# Design review of a nanobody against a RelE/ParE family toxin

The target was a type II toxin-antitoxin system RelE/ParE family toxin from Hyphomicrobiales.

Target sequence: MNIRFSNAARRGLKAMPAKDQAAMVAKLIRYTDNGEGDVVKLTDQPGYRLRHGNSRAVFELIDGIYVIKVAHRREVYR

Starting nanobody, numbered sequentially along the chain: QVQLVESGGGSVQAGGSLRLSCAASGTLDSNYIVGWFRQAPGKEREGVAALFLATGATYYADSVKGRFTVSLDNAKNTVYLQMNSLKPEDTALYYCAALRIRDTDDELIITYGYWGQGTQVTVSA

Here is the predicted structure of the unmutated complex.
């Protein structure tokens, strides 16, 4: 199972401190492996949101995980 | 191709320590994440630790944080999992995996690539 990042998600991830990048990636890996994590299904749009500290990853389950956006909580809309 | 072999498992009393090894037959360059996973009988496999070879960054699951440490020996092409203050709940078959990262200006993809066969850890009360 693969984890793919959109261009926006990649840029958002790279804007984080390296420690937080590693933690976010590790949490995504753990979720793909066994469904475990601080993940909620979004109500107003397709997909899911995973939390790490003040950062959020928005993703869909399409042939593995496709990460649409990574952003700070204040910049995540919907 | 990279093959992984786990070793170092065994039986210990609660409070004891073990060091697991994950020896790679091929080069583990900066394009890999090495993850440690475990599976107890009747339970789903869970990721417990990860080492990012590009940066040296580490991650630990809350259940093992402060007790487990992951490290790399470049000369031996081997990743270690030092497990201290072991509890009966840590009893499981432990696996290592190498996940490949493709990180370019236009894409970031992480692919599950290579798994070891596992090494058993048993912790007695």
């Amino acid at each position: 199972m693969n984890i793919r990042f959109s261009n926006a998600a990649r840029r958002g991830l790279k804007a984080m401190p390296a420690k937080d990048q590693a933690a976010m990636v590790a949490k995504l890996i753990r979720y793909t492996d066994n469904g475990e994590g601080d993940v909620v299904k979004l109500t107003d749009q397709p997909g899911y949101r995973l939390r790490h500290g003040n950062s959020r990853a928005v993703f869909e389950l399409i042939d593995g995980i496709y990460v649409i956006k990574v952003a700070h909580r204040r910049e995540v809309y919907r | 191709q990279v093959q992984l072999v786990e070793s170092g498992g065994g039986s210990v009393q609660a409070g004891g320590s073990l060091r697991l090894s994950c020896a790679a037959s091929g080069t583990l360059d900066s394009n890999y994440i090495v993850g440690w996973f475990r599976q107890a009988p009747g339970k789903e496999r869970e990721g417990v630790a990860a080492l990012f070879l590009a940066t040296g960054a580490t991650y630990y699951a809350d259940s093992v944080k402060g007790r487990f440490t992951v490290s790399l020996d470049n000369a031996k092409n081997t990743v270690y999992l030092q497990m201290n203050s072991l509890k009966p709940e840590d009893t499981a078959l432990y696996y290592c995996a190498a996940l490949r990262i493709r990180d370019t200006d236009d894409e970031l993809i992480i692919t599950y690539g290579y798994w070891g066969q596992g090494t058993q850890v048993t912790v007695s009360a």

All structures and binding effects here were computed rather than measured, and could be mistaken.

Step 1. The first change to the binder was Y112V, and it was predicted to hurt binding relative to the starting design, which remained the reference. Y112, in the CDR3 loop, had hydrogen-bonded to the backbone of target I29. Valine has no hydroxyl for that bond, and instead lay against target M1 and paired with its backbone. Binder F37 and Y59 also lost touch with target D33 and K27, respectively, suggesting a wider shift in the fit.

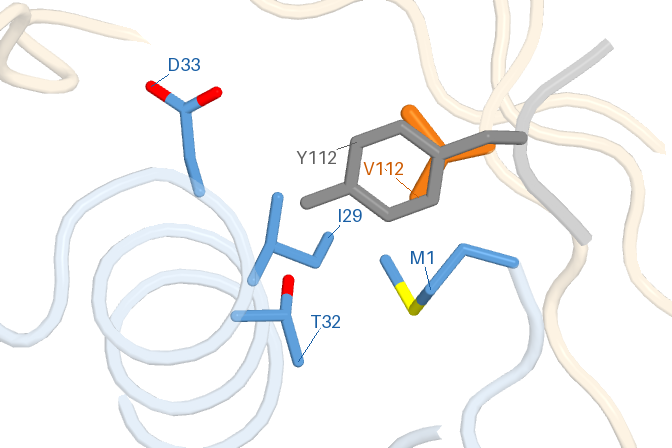
Y112V near target M1, I29, T32 and D33, with the old side chain gray, the new one orange and target residues blue. Only one of the repeated predictions is pictured each time, with dashes for its possible hydrogen bonds; the text counts only contacts that most of the models share.

Step 2. With F52I/D103E/T104Q/Y112L in place, the binder was expected to bind far worse. In the reference, F52 of CDR2 covered target A22 and V25, D103 formed salt bridges with target R10 and K14, and the T104 backbone bonded to that same arginine. The variant could not be placed reliably on the target, and the loss could not be assigned to any one change.

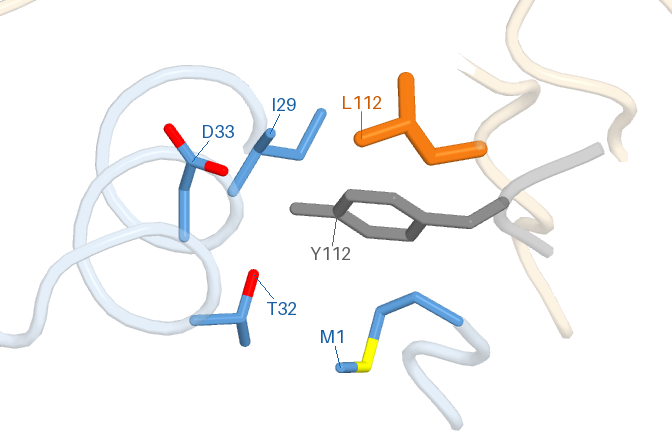
Y112L beside target M1, I29, T32 and D33.

Step 3. Variant F52N/L108Y/I110L/Y112W had a predicted affinity far below the reference. Binder L108 and I110 had paired backbone to backbone with target strand residues F5 and I3, while their side chains rested on target F5, R10 and V25. No dependable complex emerged. Crowding along the strand and a polar asparagine facing a nonpolar patch were both possible causes.

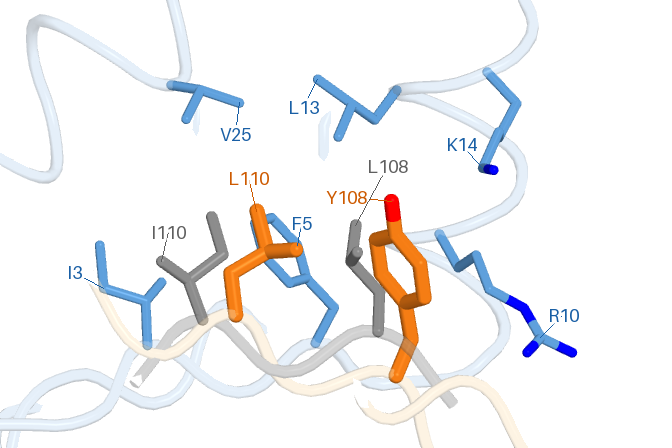
L108Y/I110L with target I3, F5, R10, L13, K14 and V25.

Step 4. Next came F52W/T104Y/I110W/Y112M, which greatly weakened modelled binding. Larger aromatic side chains replaced those at binder 52 and 110, which had both touched target V25, and at 104, beside target R10. That bulk may have been more than the surface could accommodate, but the predicted arrangement was too uncertain to show it.

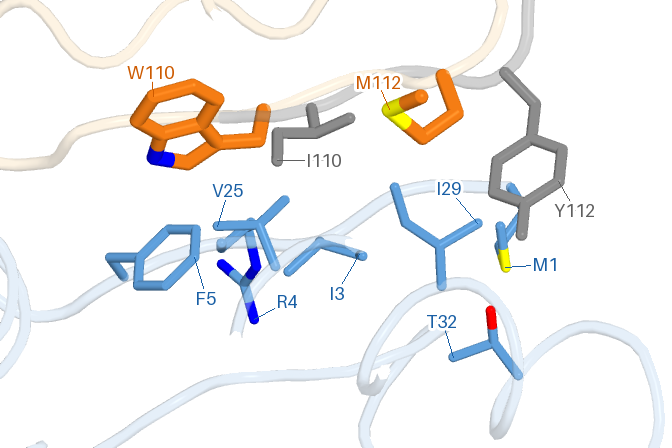
I110W/Y112M among target M1, I3, F5, V25 and I29.

Step 5. With L108E alone, the binder was predicted to bind far worse. Leucine had made nonpolar contact with target F5 and R10, whereas the glutamate variant found no convincing position. An acid might seem a good partner for the arginine, but the likelier reading was that this site needed a hydrophobic group against the phenylalanine ring.

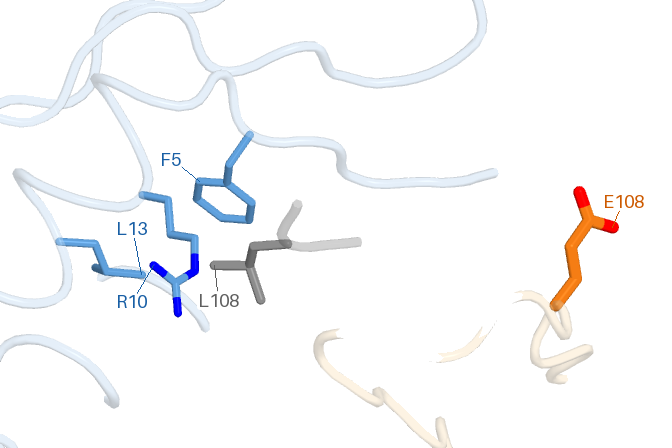
L108E laid onto the earlier design's pose, near target F5, R10 and L13.

Step 6. For variant I110M, computed affinity decreased relative to the reference. Isoleucine had touched target V25 while its backbone paired with target I3. Methionine is also hydrophobic, but longer and more flexible, so it may have supported the strand pairing less well. There was no trustworthy structure against which to check this.

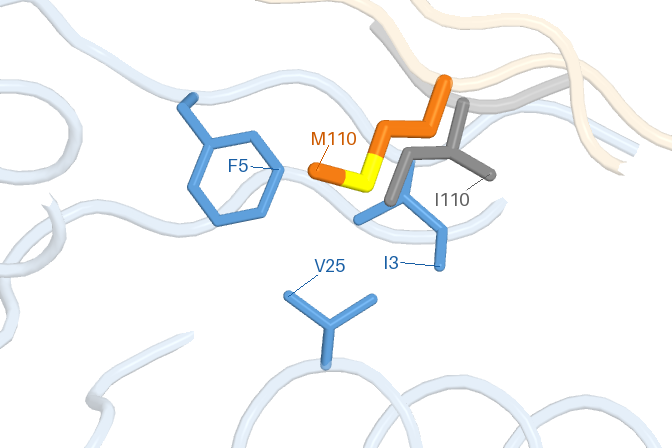
I110M beside target I3, F5 and V25.

Step 7. The next change, L108D, was predicted to hurt binding severely. Aspartate put a short, charged side chain where leucine had met target F5 and R10, and the binder's placement became uncertain. Since acids of both lengths had fared badly, lost hydrophobic contact seemed a better explanation than reach alone.

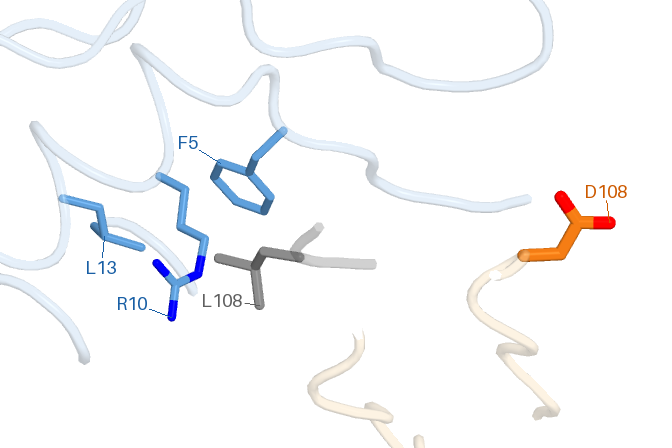
L108D laid onto the earlier design's pose, with target F5, R10 and L13.

Step 8. Carrying F52L/L99I/L108N/I110A, the binder was expected to bind much more weakly. These changes reshaped several nonpolar contacts together, including that of binder L99 with target I29. Asparagine made position 108 polar, and alanine removed most of the side chain at 110. A thinner hydrophobic interface was a reasonable inference, although no reliable binding geometry was obtained.

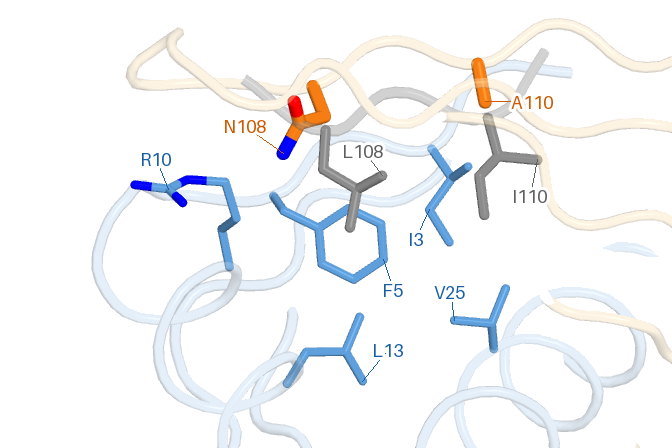
L108N/I110A near target I3, F5, R10, L13 and V25.

Step 9. Variant L108V showed a large decrease in predicted affinity. It too lacked a well-defined complex, even though valine kept the position nonpolar. Being a carbon smaller than leucine, it may have failed to fill the space against target F5 and R10, which suggested that size mattered here as well as hydrophobicity.

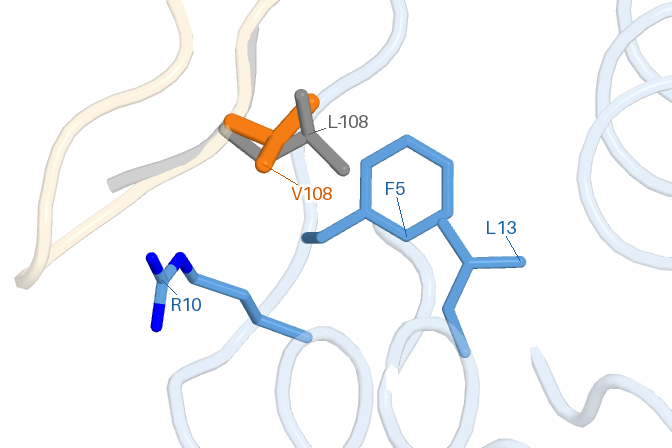
L108V beside target F5, R10 and L13.

Step 10. The combination I33A/D103E/D105G/I109E sharply reduced modelled binding. Binder I33, in CDR1, had only grazed target V25 and I29, as D105 had target R10. Binder D103 had held salt bridges, and I109 had leaned on target R4. The new glutamates looked compatible with their basic neighbors, but the variant could not be positioned with confidence, and the cause stayed unresolved.

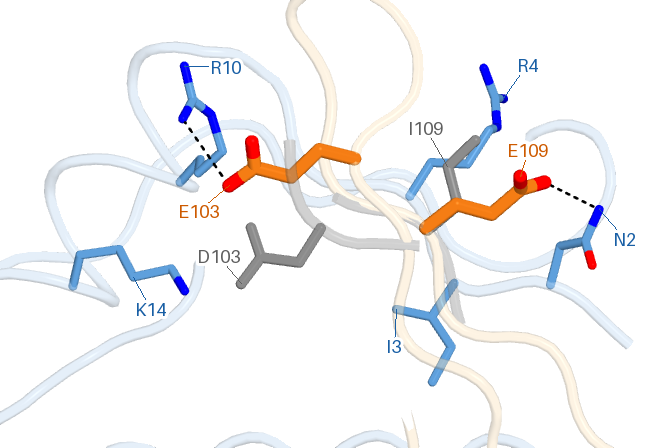
D103E/I109E with target N2, I3, R4, R10 and K14.

Step 11. With L99Y in place, the binder was predicted to bind better, and this design became the reference. Tyrosine kept the contact that this CDR3 position had made with target I29. Further along that helix, binder W115 took over from F37 against target D33. The larger ring may have seated the helix more snugly against the nanobody framework.

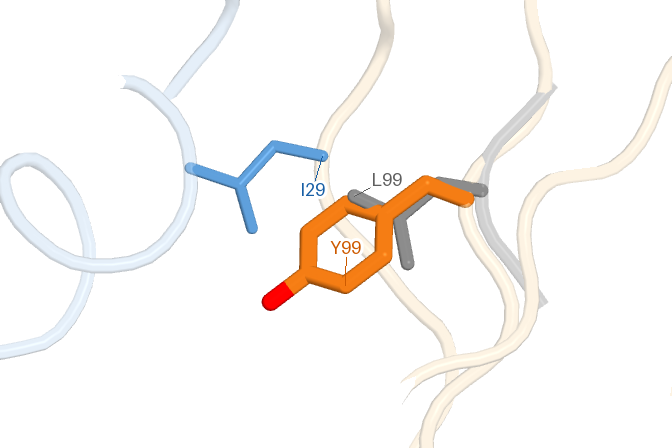
L99Y beside target I29.

Step 12. Variant I110V roughly matched the reference in computed affinity and was not carried forward. Valine preserved the backbone bond with target I3, and its side chain met target I3 and I29 in place of V25. Set beside the methionine result, this suggested that position 110 suited a beta-branched residue, a shape that favors extended strands.

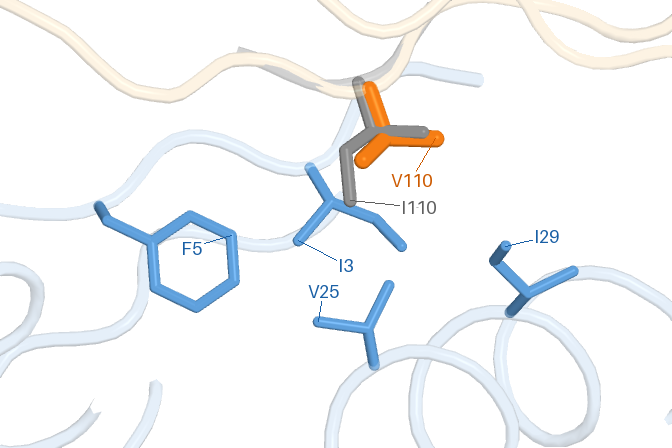
I110V among target I3, F5, V25 and I29.

Step 13. Then came D103T, which was predicted to hurt binding. Aspartate had bridged the positive charges of target R10 and K14, whereas neutral threonine only brushed R10. The backbone bond from binder T104 to that arginine also disappeared. A new contact between binder I109 and target N2 apparently did not compensate.

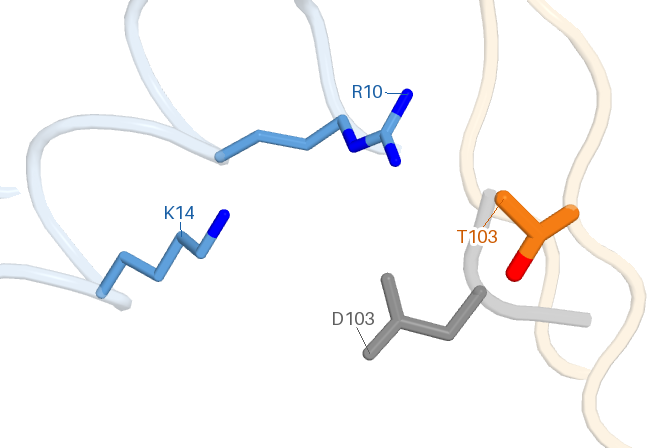
D103T near target R10 and K14.

Step 14. With Y59H, the binder was expected to bind better, and the change joined L99Y in the reference. This CDR2 tyrosine had lain across target A23, A26 and K27. Histidine kept both alanine contacts, gave up the lysine and hydrogen-bonded to target R30. The smaller polar ring may have suited this helix face, though the new bond did not persist in later models.

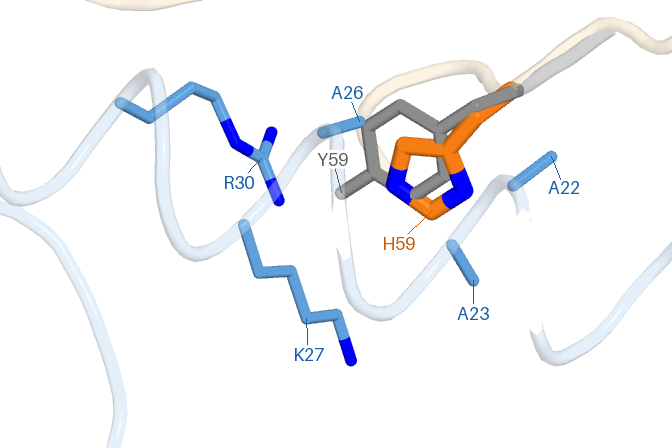
Y59H with target A22, A23, A26, K27 and R30.

Step 15. Variant D105H/D106T/L108I/Y112Q increased predicted affinity, and all four changes entered the reference. The two aspartates had hardly engaged the target. Now the H105 backbone bonded to target R10, replacing the bond from binder T104, and T106 paired with the backbone of target N7. I108 retained leucine's contacts. Y112 had by then settled against target M1 with its backbone bonded to target N2, and Q112 kept only that bond. Elsewhere, binder Y99 gained packing and a hydrogen bond with target D33, while binder R45 traded its salt bridge to D33 for a hydrogen bond to target N34. Longer backbone pairing was a plausible source of the gain, but no change was isolated.

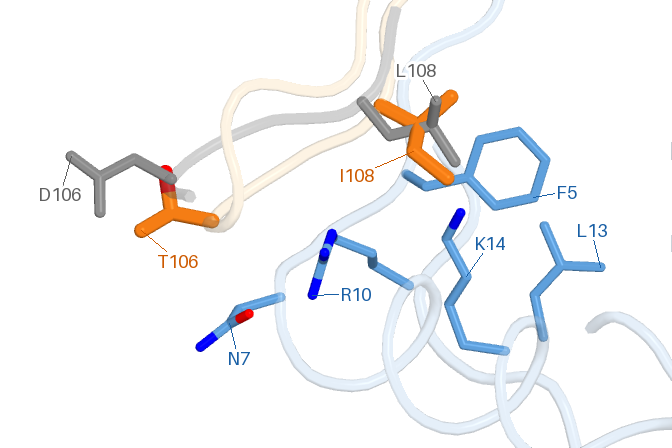
D106T/L108I near target F5, N7, R10, L13 and K14.

Step 16. The change D103N weakened modelled binding. Asparagine, similar in size but uncharged, left a hydrogen bond to target K14 where there had been salt bridges to both R10 and K14. Binder Y99 also lost its hold on target D33. Together with the threonine result, this pointed to a need for negative charge at 103.

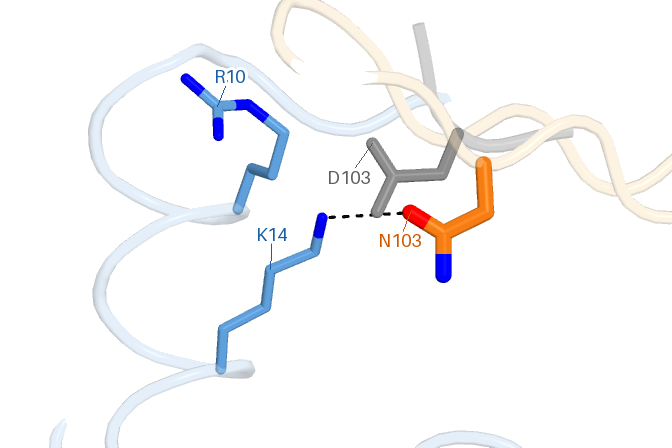
D103N beside target R10 and K14.

Step 17. With E107Q in place, the binder was predicted to bind about the same, so the reference kept E107. Glutamate had only skimmed target F5 and R10, and glutamine stayed equally peripheral while also grazing target R4. Removing a charge that formed no salt bridge seemed to cost little.

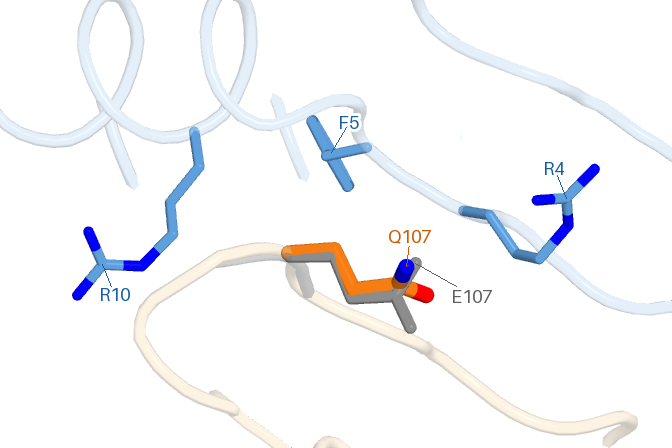
E107Q near target R4, F5 and R10.

Step 18. Variant H59M/H105Y/E107M/Q112F fell far below the reference in computed affinity. M59 still covered target A23 and A26, M107 reached target F5, and F112 nestled against target M1, I3 and I29. However, Y105 lost the backbone bond to target R10, and binder I33, R45 and G47 lost interactions with target I29, N34 and E36, respectively. The added nonpolar contact may have come at the expense of the overall fit.

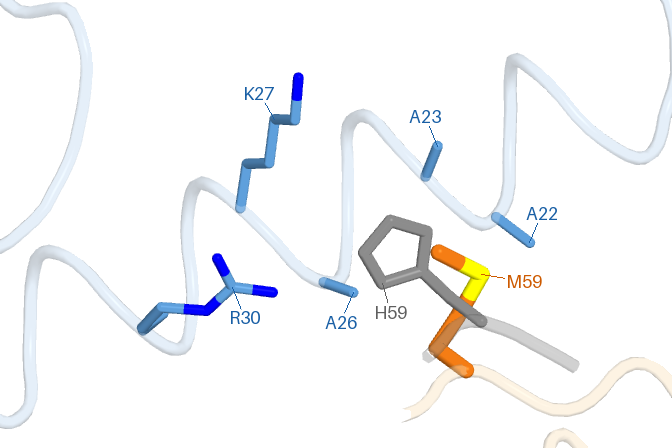
H59M with target A22, A23, A26, K27 and R30.

Step 19. The combination Y99L/T106D/I109V/T111S was predicted to hurt binding, and the reference stood. L99 still touched target I29 but no longer engaged D33, and D106 lost the backbone pairing with target N7. V109 stayed against target R4, and S111, like threonine, scarcely met target N2. The binder also lost the same I33, R45 and G47 interactions as in step 18. The reversions at 99 and 106 looked the likelier causes, though this step did not separate them from the rest.

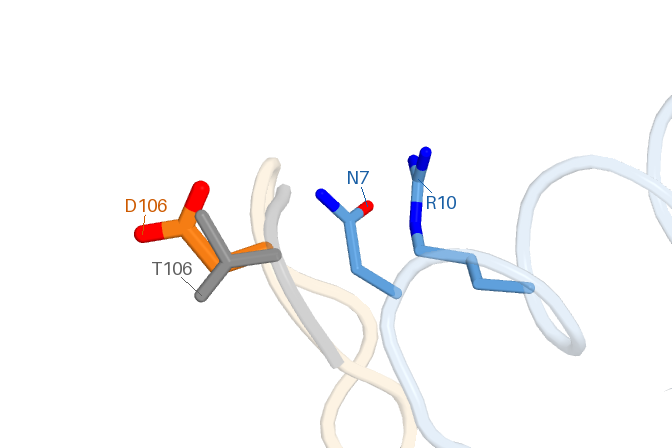
T106D beside target N7 and R10.

The best design was the one from step 15, carrying Y59H/L99Y/D105H/D106T/L108I/Y112Q. It was predicted to bind far better than the start, with a confidently modelled interface.

Final sequence: QVQLVESGGGSVQAGGSLRLSCAASGTLDSNYIVGWFRQAPGKEREGVAALFLATGATHYADSVKGRFTVSLDNAKNTVYLQMNSLKPEDTALYYCAAYRIRDTHTEIIITQGYWGQGTQVTVSA

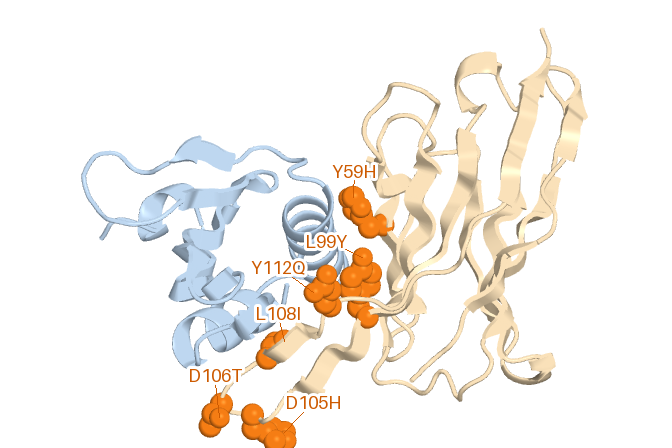
The whole final complex, with the target pale blue, the binder pale orange and side chains that differ from the start as orange spheres.

The predictions favored a CDR3 running along the target's N-terminal strand, with the backbones of binder 106, 108, 110 and 112 bonded to target N7, F5, I3 and N2. Position 108 did best with leucine or isoleucine, and 110 with isoleucine or valine. Aspartate was preferred at 103, facing target R10 and K14. Against the target helix spanning A22 to N34, the models favored binder Y99 and H59, alongside the retained F52, which was never changed alone. Binder H105, T106, I108 and Q112 were supported as a gain only together, and 107 tolerated losing its charge.

The predictions argued against acids or the smaller valine at binder 108, methionine at 110, a neutral residue at 103 and valine at 112. They also disfavored reshaping several hydrophobic contacts at once, or adding nonpolar bulk at the cost of existing hydrogen bonds.